Scientist: The target is cytidylate kinase from Spirochaetales: MRIAISGKSGCGNTTVSSMVSKELGYPMINFTFRNLAEERQMDFWDLAALAERDDSIDFELDRRQVEMALAQKDCVLGSRLAIWMLKEADLKIYLDATVEERARRIHEREGGALEEKIAETSARDAKDTARYKRLYDIDNNDPAVADIRIDTTRKSAAEVARIIVNEVRSRTKNS

The starting minibinder is: MTKKELKKVIKKLRESGPEDPISQKEFLQENVPSLTDEQIIDIVEESRSEGIDLIDVLIDLLEEA

Predicted complex (target, then binder):
Amino acid sequence: MRIAISGKSGCGNTTVSSMVSKELGYPMINFTFRNLAEERQMDFWDLAALAERDDSIDFELDRRQVEMALAQKDCVLGSRLAIWMLKEADLKIYLDATVEERARRIHEREGGALEEKIAETSARDAKDTARYKRLYDIDNNDPAVADIRIDTTRKSAAEVARIIVNEVRSRTKNS
Amino acid sequence: MTKKELKKVIKKLRESGPEDPISQKEFLQENVPSLTDEQIIDIVEESRSEGIDLIDVLIDLLEEA
Repeated sequence: MRIAISGKSGCGNTTVSSMVSKELGYPMINFTFRNLAEERQMDFWDLAALAERDDSIDFELDRRQVEMALAQKDCVLGSRLAIWMLKEADLKIYLDATVEERARRIHEREGGALEEKIAETSARDAKDTARYKRLYDIDNNDPAVADIRIDTTRKSAAEVARIIVNEVRSRTKNS
Repeated sequence: MTKKELKKVIKKLRESGPEDPISQKEFLQENVPSLTDEQIIDIVEESRSEGIDLIDVLIDLLEEA
């Protein structure tokens, strides 16, 4: 079963994906900017600077993750765009958390004005949404393609991972 | 890095936070000299790939140390 997990910045996509991968014994698809720099025999910072002015670098990362997932029978792909990019995923999961909840987590750790943190998080969300619409014609506020939407408000990453693992096991009739 | 040092760096990031990777590298080198080059790459890569503010990545690293 190929599993795609997505959510906005700060939803814990990588942490949840790692826990699901470990529990199921499925490989986690993890092709990173560092991996691409190594393949191209480029310094990490040179590739990072290039990516700021050349959208094709981000396209390659996304494409490679999809290719690697399609080469596996069983895998976990966790990324901000996984549920839209991996169309052949058997299970598509959207992690939902309000901007207020994501900002509150940061406020509790560092202090400062909660309203300022909400504004910063909202501004980041708007930049990301505009970027995904421009690059891929994806609306990351509309997870209509998701099979399951999980509200992560007041849930730990372990609780979220357990929900996903239980659903996968139910669908594979592996209980 | 102590929680006191982290709070100081966070305040600085809020005032003039770098958005591009090179500026983030330079900011971390200047303001968190205890970080290795590999740790700086890990921080910037995680922030970029997860879309997490640089601040949050630093906080997570401190809490695990």

All structures and outcomes here are predicted rather than measured, and real binding may differ.

The first mutant combines Glu45Lys and Glu63His. In binder helix 3, Glu45 hydrogen-bonds to target Thr32 and the backbone of Phe33 and Arg34. In helix 4, Glu63 forms a salt bridge with target Arg109. What happens?

Colleague: The pair is predicted to be strongly deleterious, so the starting design stays. The binder can no longer be placed reliably on the target. Lysine cannot accept hydrogen bonds from backbone amides as a carboxylate can, which may explain it, though losing the salt bridge could also matter.

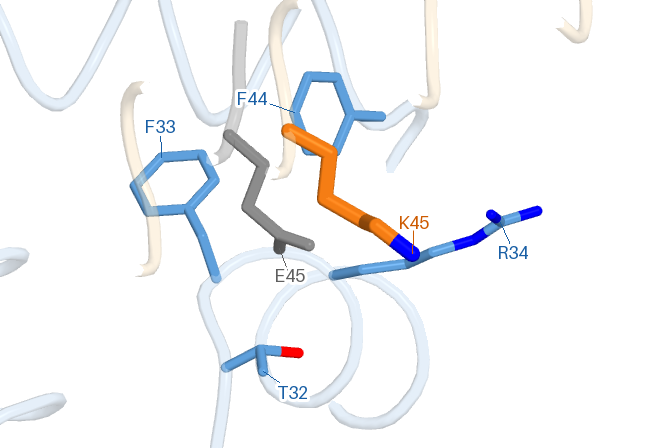
Glu45Lys beside target Thr32, Phe33, Arg34 and Phe44, with the old side chain gray, the new one orange and target residues blue. Each close-up shows one of several predicted models, with close polar atoms joined by dashes; only those that persist from model to model count as bonds in the text.

Scientist: What about Arg14Lys in binder helix 1? The arginine pairs with target Glu110 and lies near the similarly charged Lys117.

Colleague: It is predicted to be neutral and is not kept. The lysine rests against target Glu110 and hydrogen-bonds to its backbone, perhaps an even trade for the salt bridge.

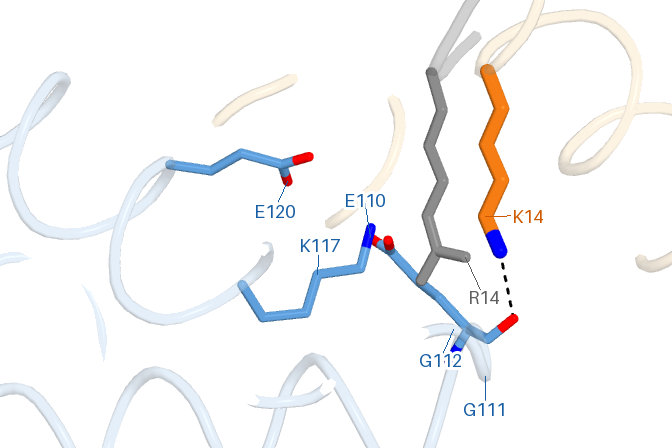
Arg14Lys with target Glu110, Lys117 and Glu120.

Scientist: Suppose Arg14Lys comes with Ile55Tyr, in helix 4, where the isoleucine only grazes target Glu110.

Colleague: That mutant comes out level with the start, which remains in place. The tyrosine lies against target Arg124, while the lysine has no lasting partner this time. A gain and a loss may cancel, or neither may matter much.

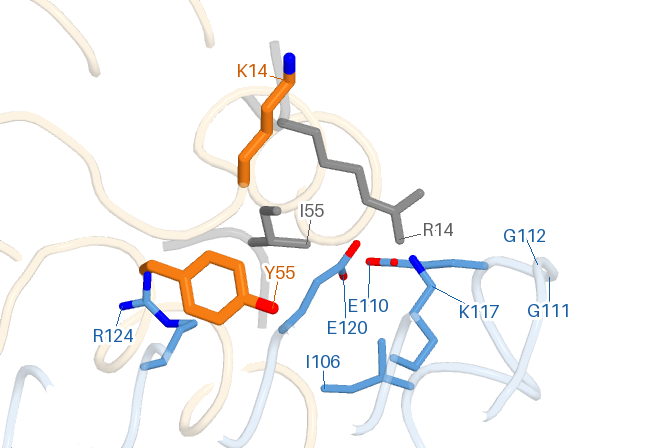
Arg14Lys and Ile55Tyr with target Glu110, Lys117 and Arg124.

Scientist: Next are Ile10Arg and Glu45Asp. Binder Ile10, in helix 1, touches target Glu110, and binder Glu45 holds the target's Thr32 to Arg34 stretch.

Colleague: Together they are computed to be favorable, giving the best design so far. The aspartate preserves the hydrogen bonds to that stretch, so a shorter acid seems to fit. The arginine still touches target Glu110, an opposite charge, although it also approaches the positive Arg109. Either replacement could be responsible.

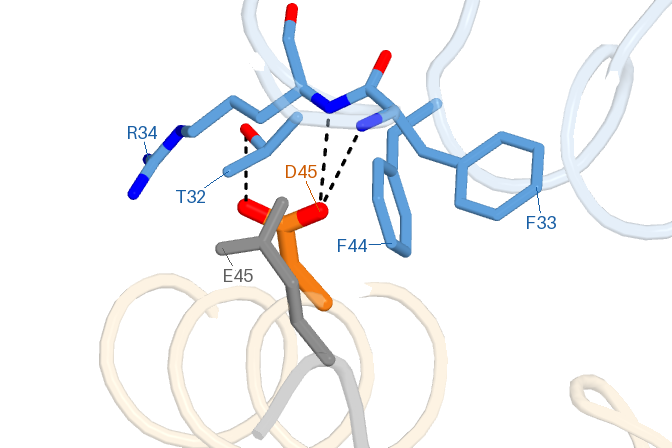
Glu45Asp with target Thr32, Phe33, Arg34 and Phe44.

Scientist: On that design, what does Ile52Tyr do? This binder loop residue just brushes target Thr14, Arg80 and Arg124.

Colleague: The prediction is essentially unchanged, and isoleucine stays. Tyrosine adds a hydrogen bond to target Thr14, but that may only repay the cost of taking polar groups away from water.

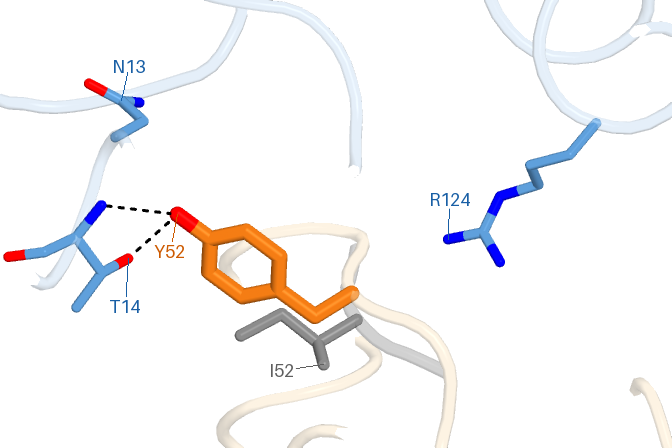
Ile52Tyr with target Asn13, Thr14 and Arg124.

Scientist: And Arg48Met, in helix 3? The arginine lies against target Phe33 and forms salt bridges with Glu52 and Asp58.

Colleague: It is predicted to be beneficial and is carried forward. The salt bridges go, as does a contact between binder Pro21 and target Trp45, but methionine nestles against target Phe33 and Ala48. This patch apparently suits a flexible nonpolar chain better than a charge, despite the acids nearby.

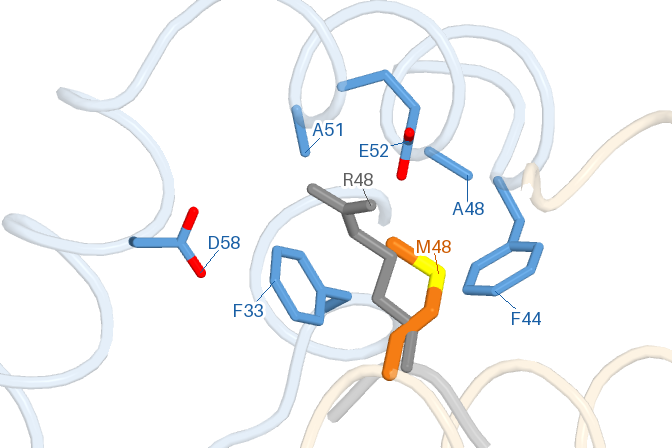
Arg48Met with target Phe33, Ala48, Glu52 and Asp58.

Scientist: Now take Glu19Leu with Lys25Glu. Binder Glu19, in a loop, pairs with target Lys127, and binder Lys25, in helix 2, leans on target Trp45.

Colleague: This mutant comes out behind in the prediction and is dropped. Leucine finds no stable partner, while the new glutamate still touches target Trp45. The lost salt bridge may be the cost, or an acid may suit the electron-rich ring less well than lysine does.

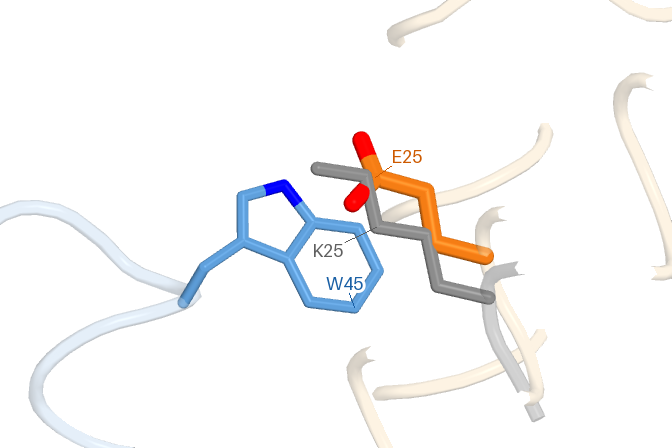
Lys25Glu with target Trp45.

Scientist: How do Asp56Glu and Asp60Asn fare, both in helix 4? Binder Asp56 hardly reaches target Ile106, and binder Asp60 has no consistent contact.

Colleague: They are predicted to be helpful, and both join the best design so far. The glutamate hydrogen-bonds to target Ser9 and the asparagine to target Arg109, which also regains its salt bridge with binder Glu63. Longer reach and a neutral amide may seat this helix better, but their contributions cannot be separated.

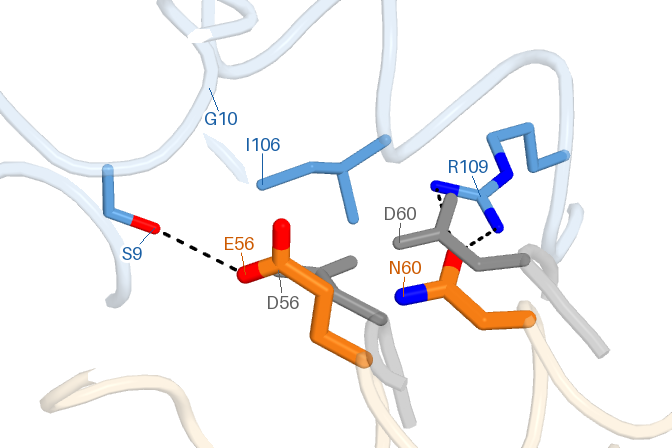
Asp56Glu and Asp60Asn with target Ser9, Gly10, Ile106 and Arg109.

Scientist: What of Met48Leu plus Asn60Trp? The methionine sits against target Phe33 and Ala48, and the asparagine bonds to target Arg109.

Colleague: The combination is computed to be unfavorable, so neither is kept. Leucine touches target Phe33 but misses Ala48, and tryptophan makes no persistent contact. Those losses probably outweigh a salt bridge gained between binder Arg14 and target Glu110.

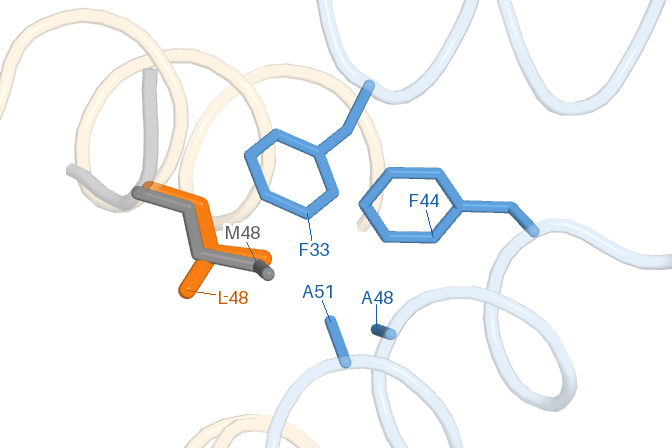
Met48Leu with target Phe33, Phe44, Ala48 and Ala51.

Scientist: Consider Glu19Gly and Asp20His, in the loop before helix 2. Binder Glu19 has no regular partner at this stage, while Asp20 touches target Glu52.

Colleague: These are predicted to be very harmful and are discarded. Glycine makes no lasting contact, and histidine still meets target Glu52. Farther away, binder Lys3 and Ile59 gain contacts with target Arg109 and Ile106, respectively, while binder Glu63 loses its salt bridge and nears the negative target Glu108. An altered, more flexible loop might shift the whole binder.

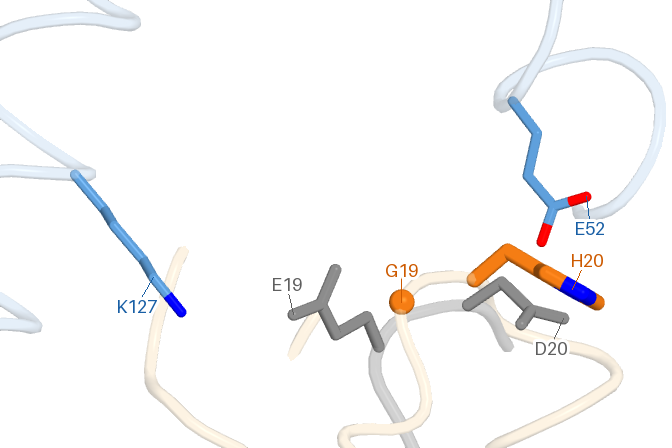
Glu19Gly and Asp20His with target Glu52 and Lys127.

Scientist: What follows from Glu30Lys with Ser49Met? Binder Glu30, in helix 2, has no settled contact. Ser49, in helix 3, touches target Thr32 and hydrogen-bonds to the backbone of Phe33.

Colleague: The predicted effect is neutral, and neither is adopted. The lysine stays unengaged. Methionine lies against target Thr32 and Phe33, and its backbone bonds to Arg80, which binder Gly51 releases. The backbones of binder Glu50 and Gly51 pick up target Ser9. It looks like an exchange of comparable contacts.

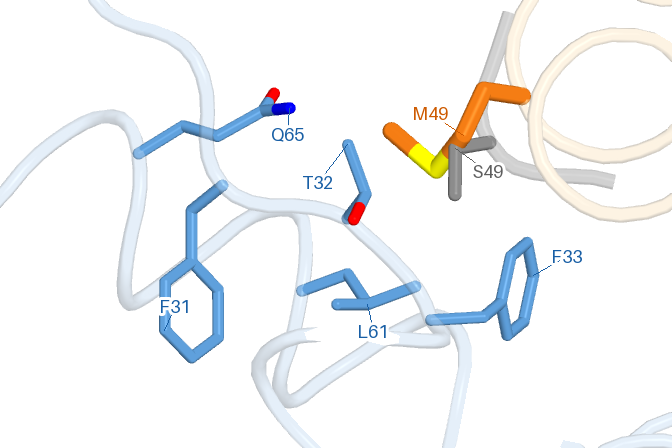
Ser49Met with target Thr32, Phe33 and Leu61.

Scientist: And Lys25Ile with Glu63Asp? The lysine rests on target Trp45, and the glutamate pairs with target Arg109.

Colleague: That mutant falls far behind in the prediction and is set aside. No dependable bound arrangement emerges, so contacts cannot explain the result. Both positions may need the reach of a long side chain.

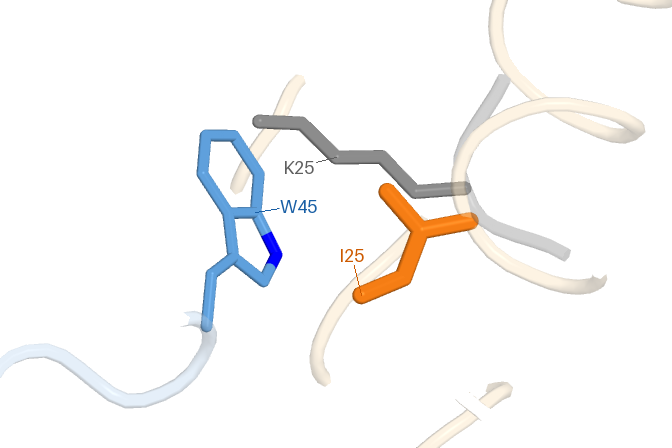
Lys25Ile with target Trp45.

Scientist: What about Met48Tyr alone, where methionine contacts target Phe33 and Ala48?

Colleague: It is predicted to be deleterious, so methionine remains. Tyrosine touches target Phe33 and Leu61 and hydrogen-bonds to Asp58. Binder Glu19 also pairs with target Lys127, while binder Asp20 sits near the like-charged target Glu52. Like arginine and leucine here, tyrosine lacks the contact with target Ala48, which may be what sets methionine apart.

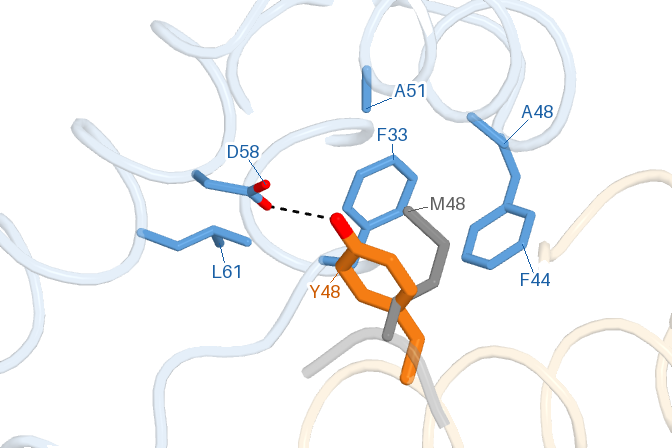
Met48Tyr with target Phe33, Ala48, Asp58 and Leu61.

Scientist: How does Lys7Arg do? This lysine in binder helix 1 has no stable contact with the target.

Colleague: It is predicted to be harmless, but brings no gain and is left out. Arginine finds no partner either, as might be expected when the same charge stays outside the interface.

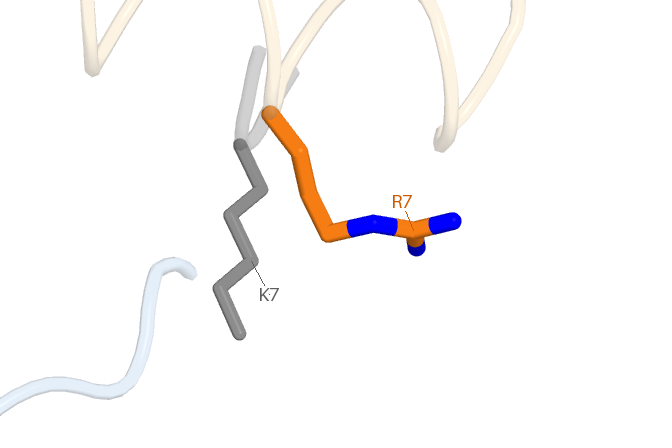
Lys7Arg, with no target residue near enough to be drawn.

Scientist: Take Glu38Val and Ser49Pro, both in helix 3. The glutamate forms a salt bridge with target Arg34, and the serine engages target Thr32 and Phe33.

Colleague: The pair is computed to be highly unfavorable and is rejected. Valine only skims target Arg34, and proline loses the serine's contacts. Proline also lacks a backbone amide hydrogen and may distort the helix, though the missing salt bridge could share the blame.

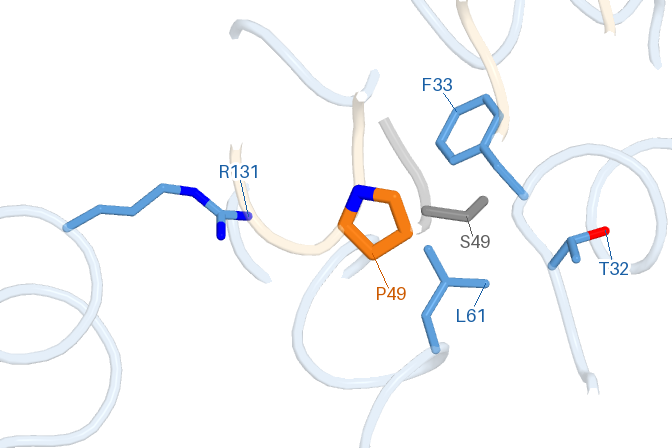
Ser49Pro with target Thr32, Phe33, Leu61 and Arg131.

Scientist: And Ser49Met by itself, replacing that same serine beside target Thr32 and Phe33?

Colleague: It comes out even with the best design so far, and serine stays. Methionine again touches both residues and takes over the backbone bond to target Arg80 from binder Gly51. Binder Glu50 gains a backbone bond to target Ser9, and binder Glu56 meets target Ile106. The new contacts seem only to offset those lost.

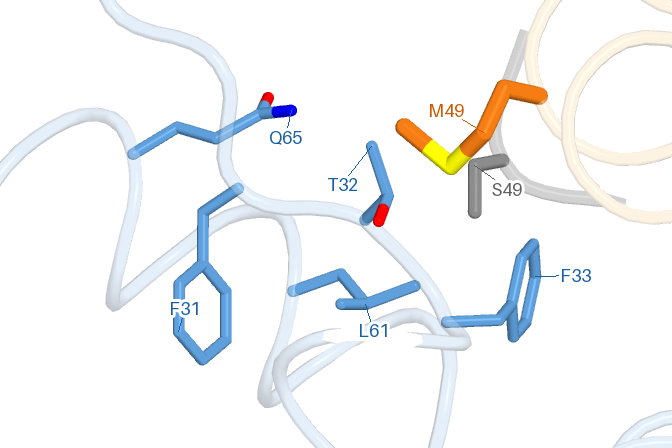
Ser49Met with target Phe31, Thr32, Phe33 and Gln65.

Scientist: Which design is best overall?

Colleague: The one carrying Ile10Arg, Glu45Asp, Arg48Met, Asp56Glu and Asp60Asn. It comes out far ahead of the start in the prediction, with a confidently modelled interface. Its sequence is: MTKKELKKVRKKLRESGPEDPISQKEFLQENVPSLTDEQIIDIVDESMSEGIDLIEVLINLLEEA

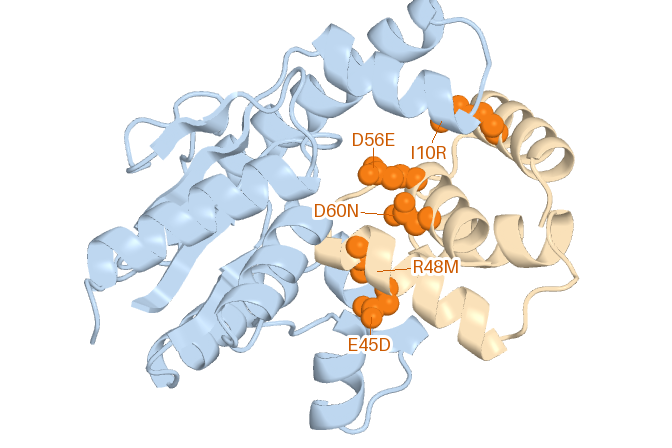
The final complex, with the target pale blue, the binder pale orange and side chains that differ from the start as orange spheres.

Scientist: So what does this target want from a binder?

Colleague: The predictions favor nonpolar cover for target Phe33, Phe44, Trp45 and Ala48, supplied by binder Pro21, Ile22, Ile40, Ile41, Val44 and Met48, along with the long chain of Lys25. Methionine at binder position 48 is the only gain traced to a single replacement. Beside that patch, they favor an acid at binder position 45 to bond with the target backbone, and acids at 38 and 42 facing target Arg34.

Elsewhere the favored contacts are mostly polar. Binder Arg10 and Arg14 face the target's Glu110, Glu116 and Glu120 cluster. Binder Asp53 pairs with target Arg124, binder Glu56 reaches target Ser9, and binder Asn60 and Glu63 hold target Arg109.

On the binder, the predictions disfavor tyrosine or arginine at 48. They also disfavor mutants that reverse the charge at 45, put proline in helix 3, replace Lys25, Asn60 or Glu63, or alter the loop at 19 and 20, although each of those warnings rests on paired replacements. Extra contacts from larger side chains at 49, 52 or 55 bring no predicted advantage.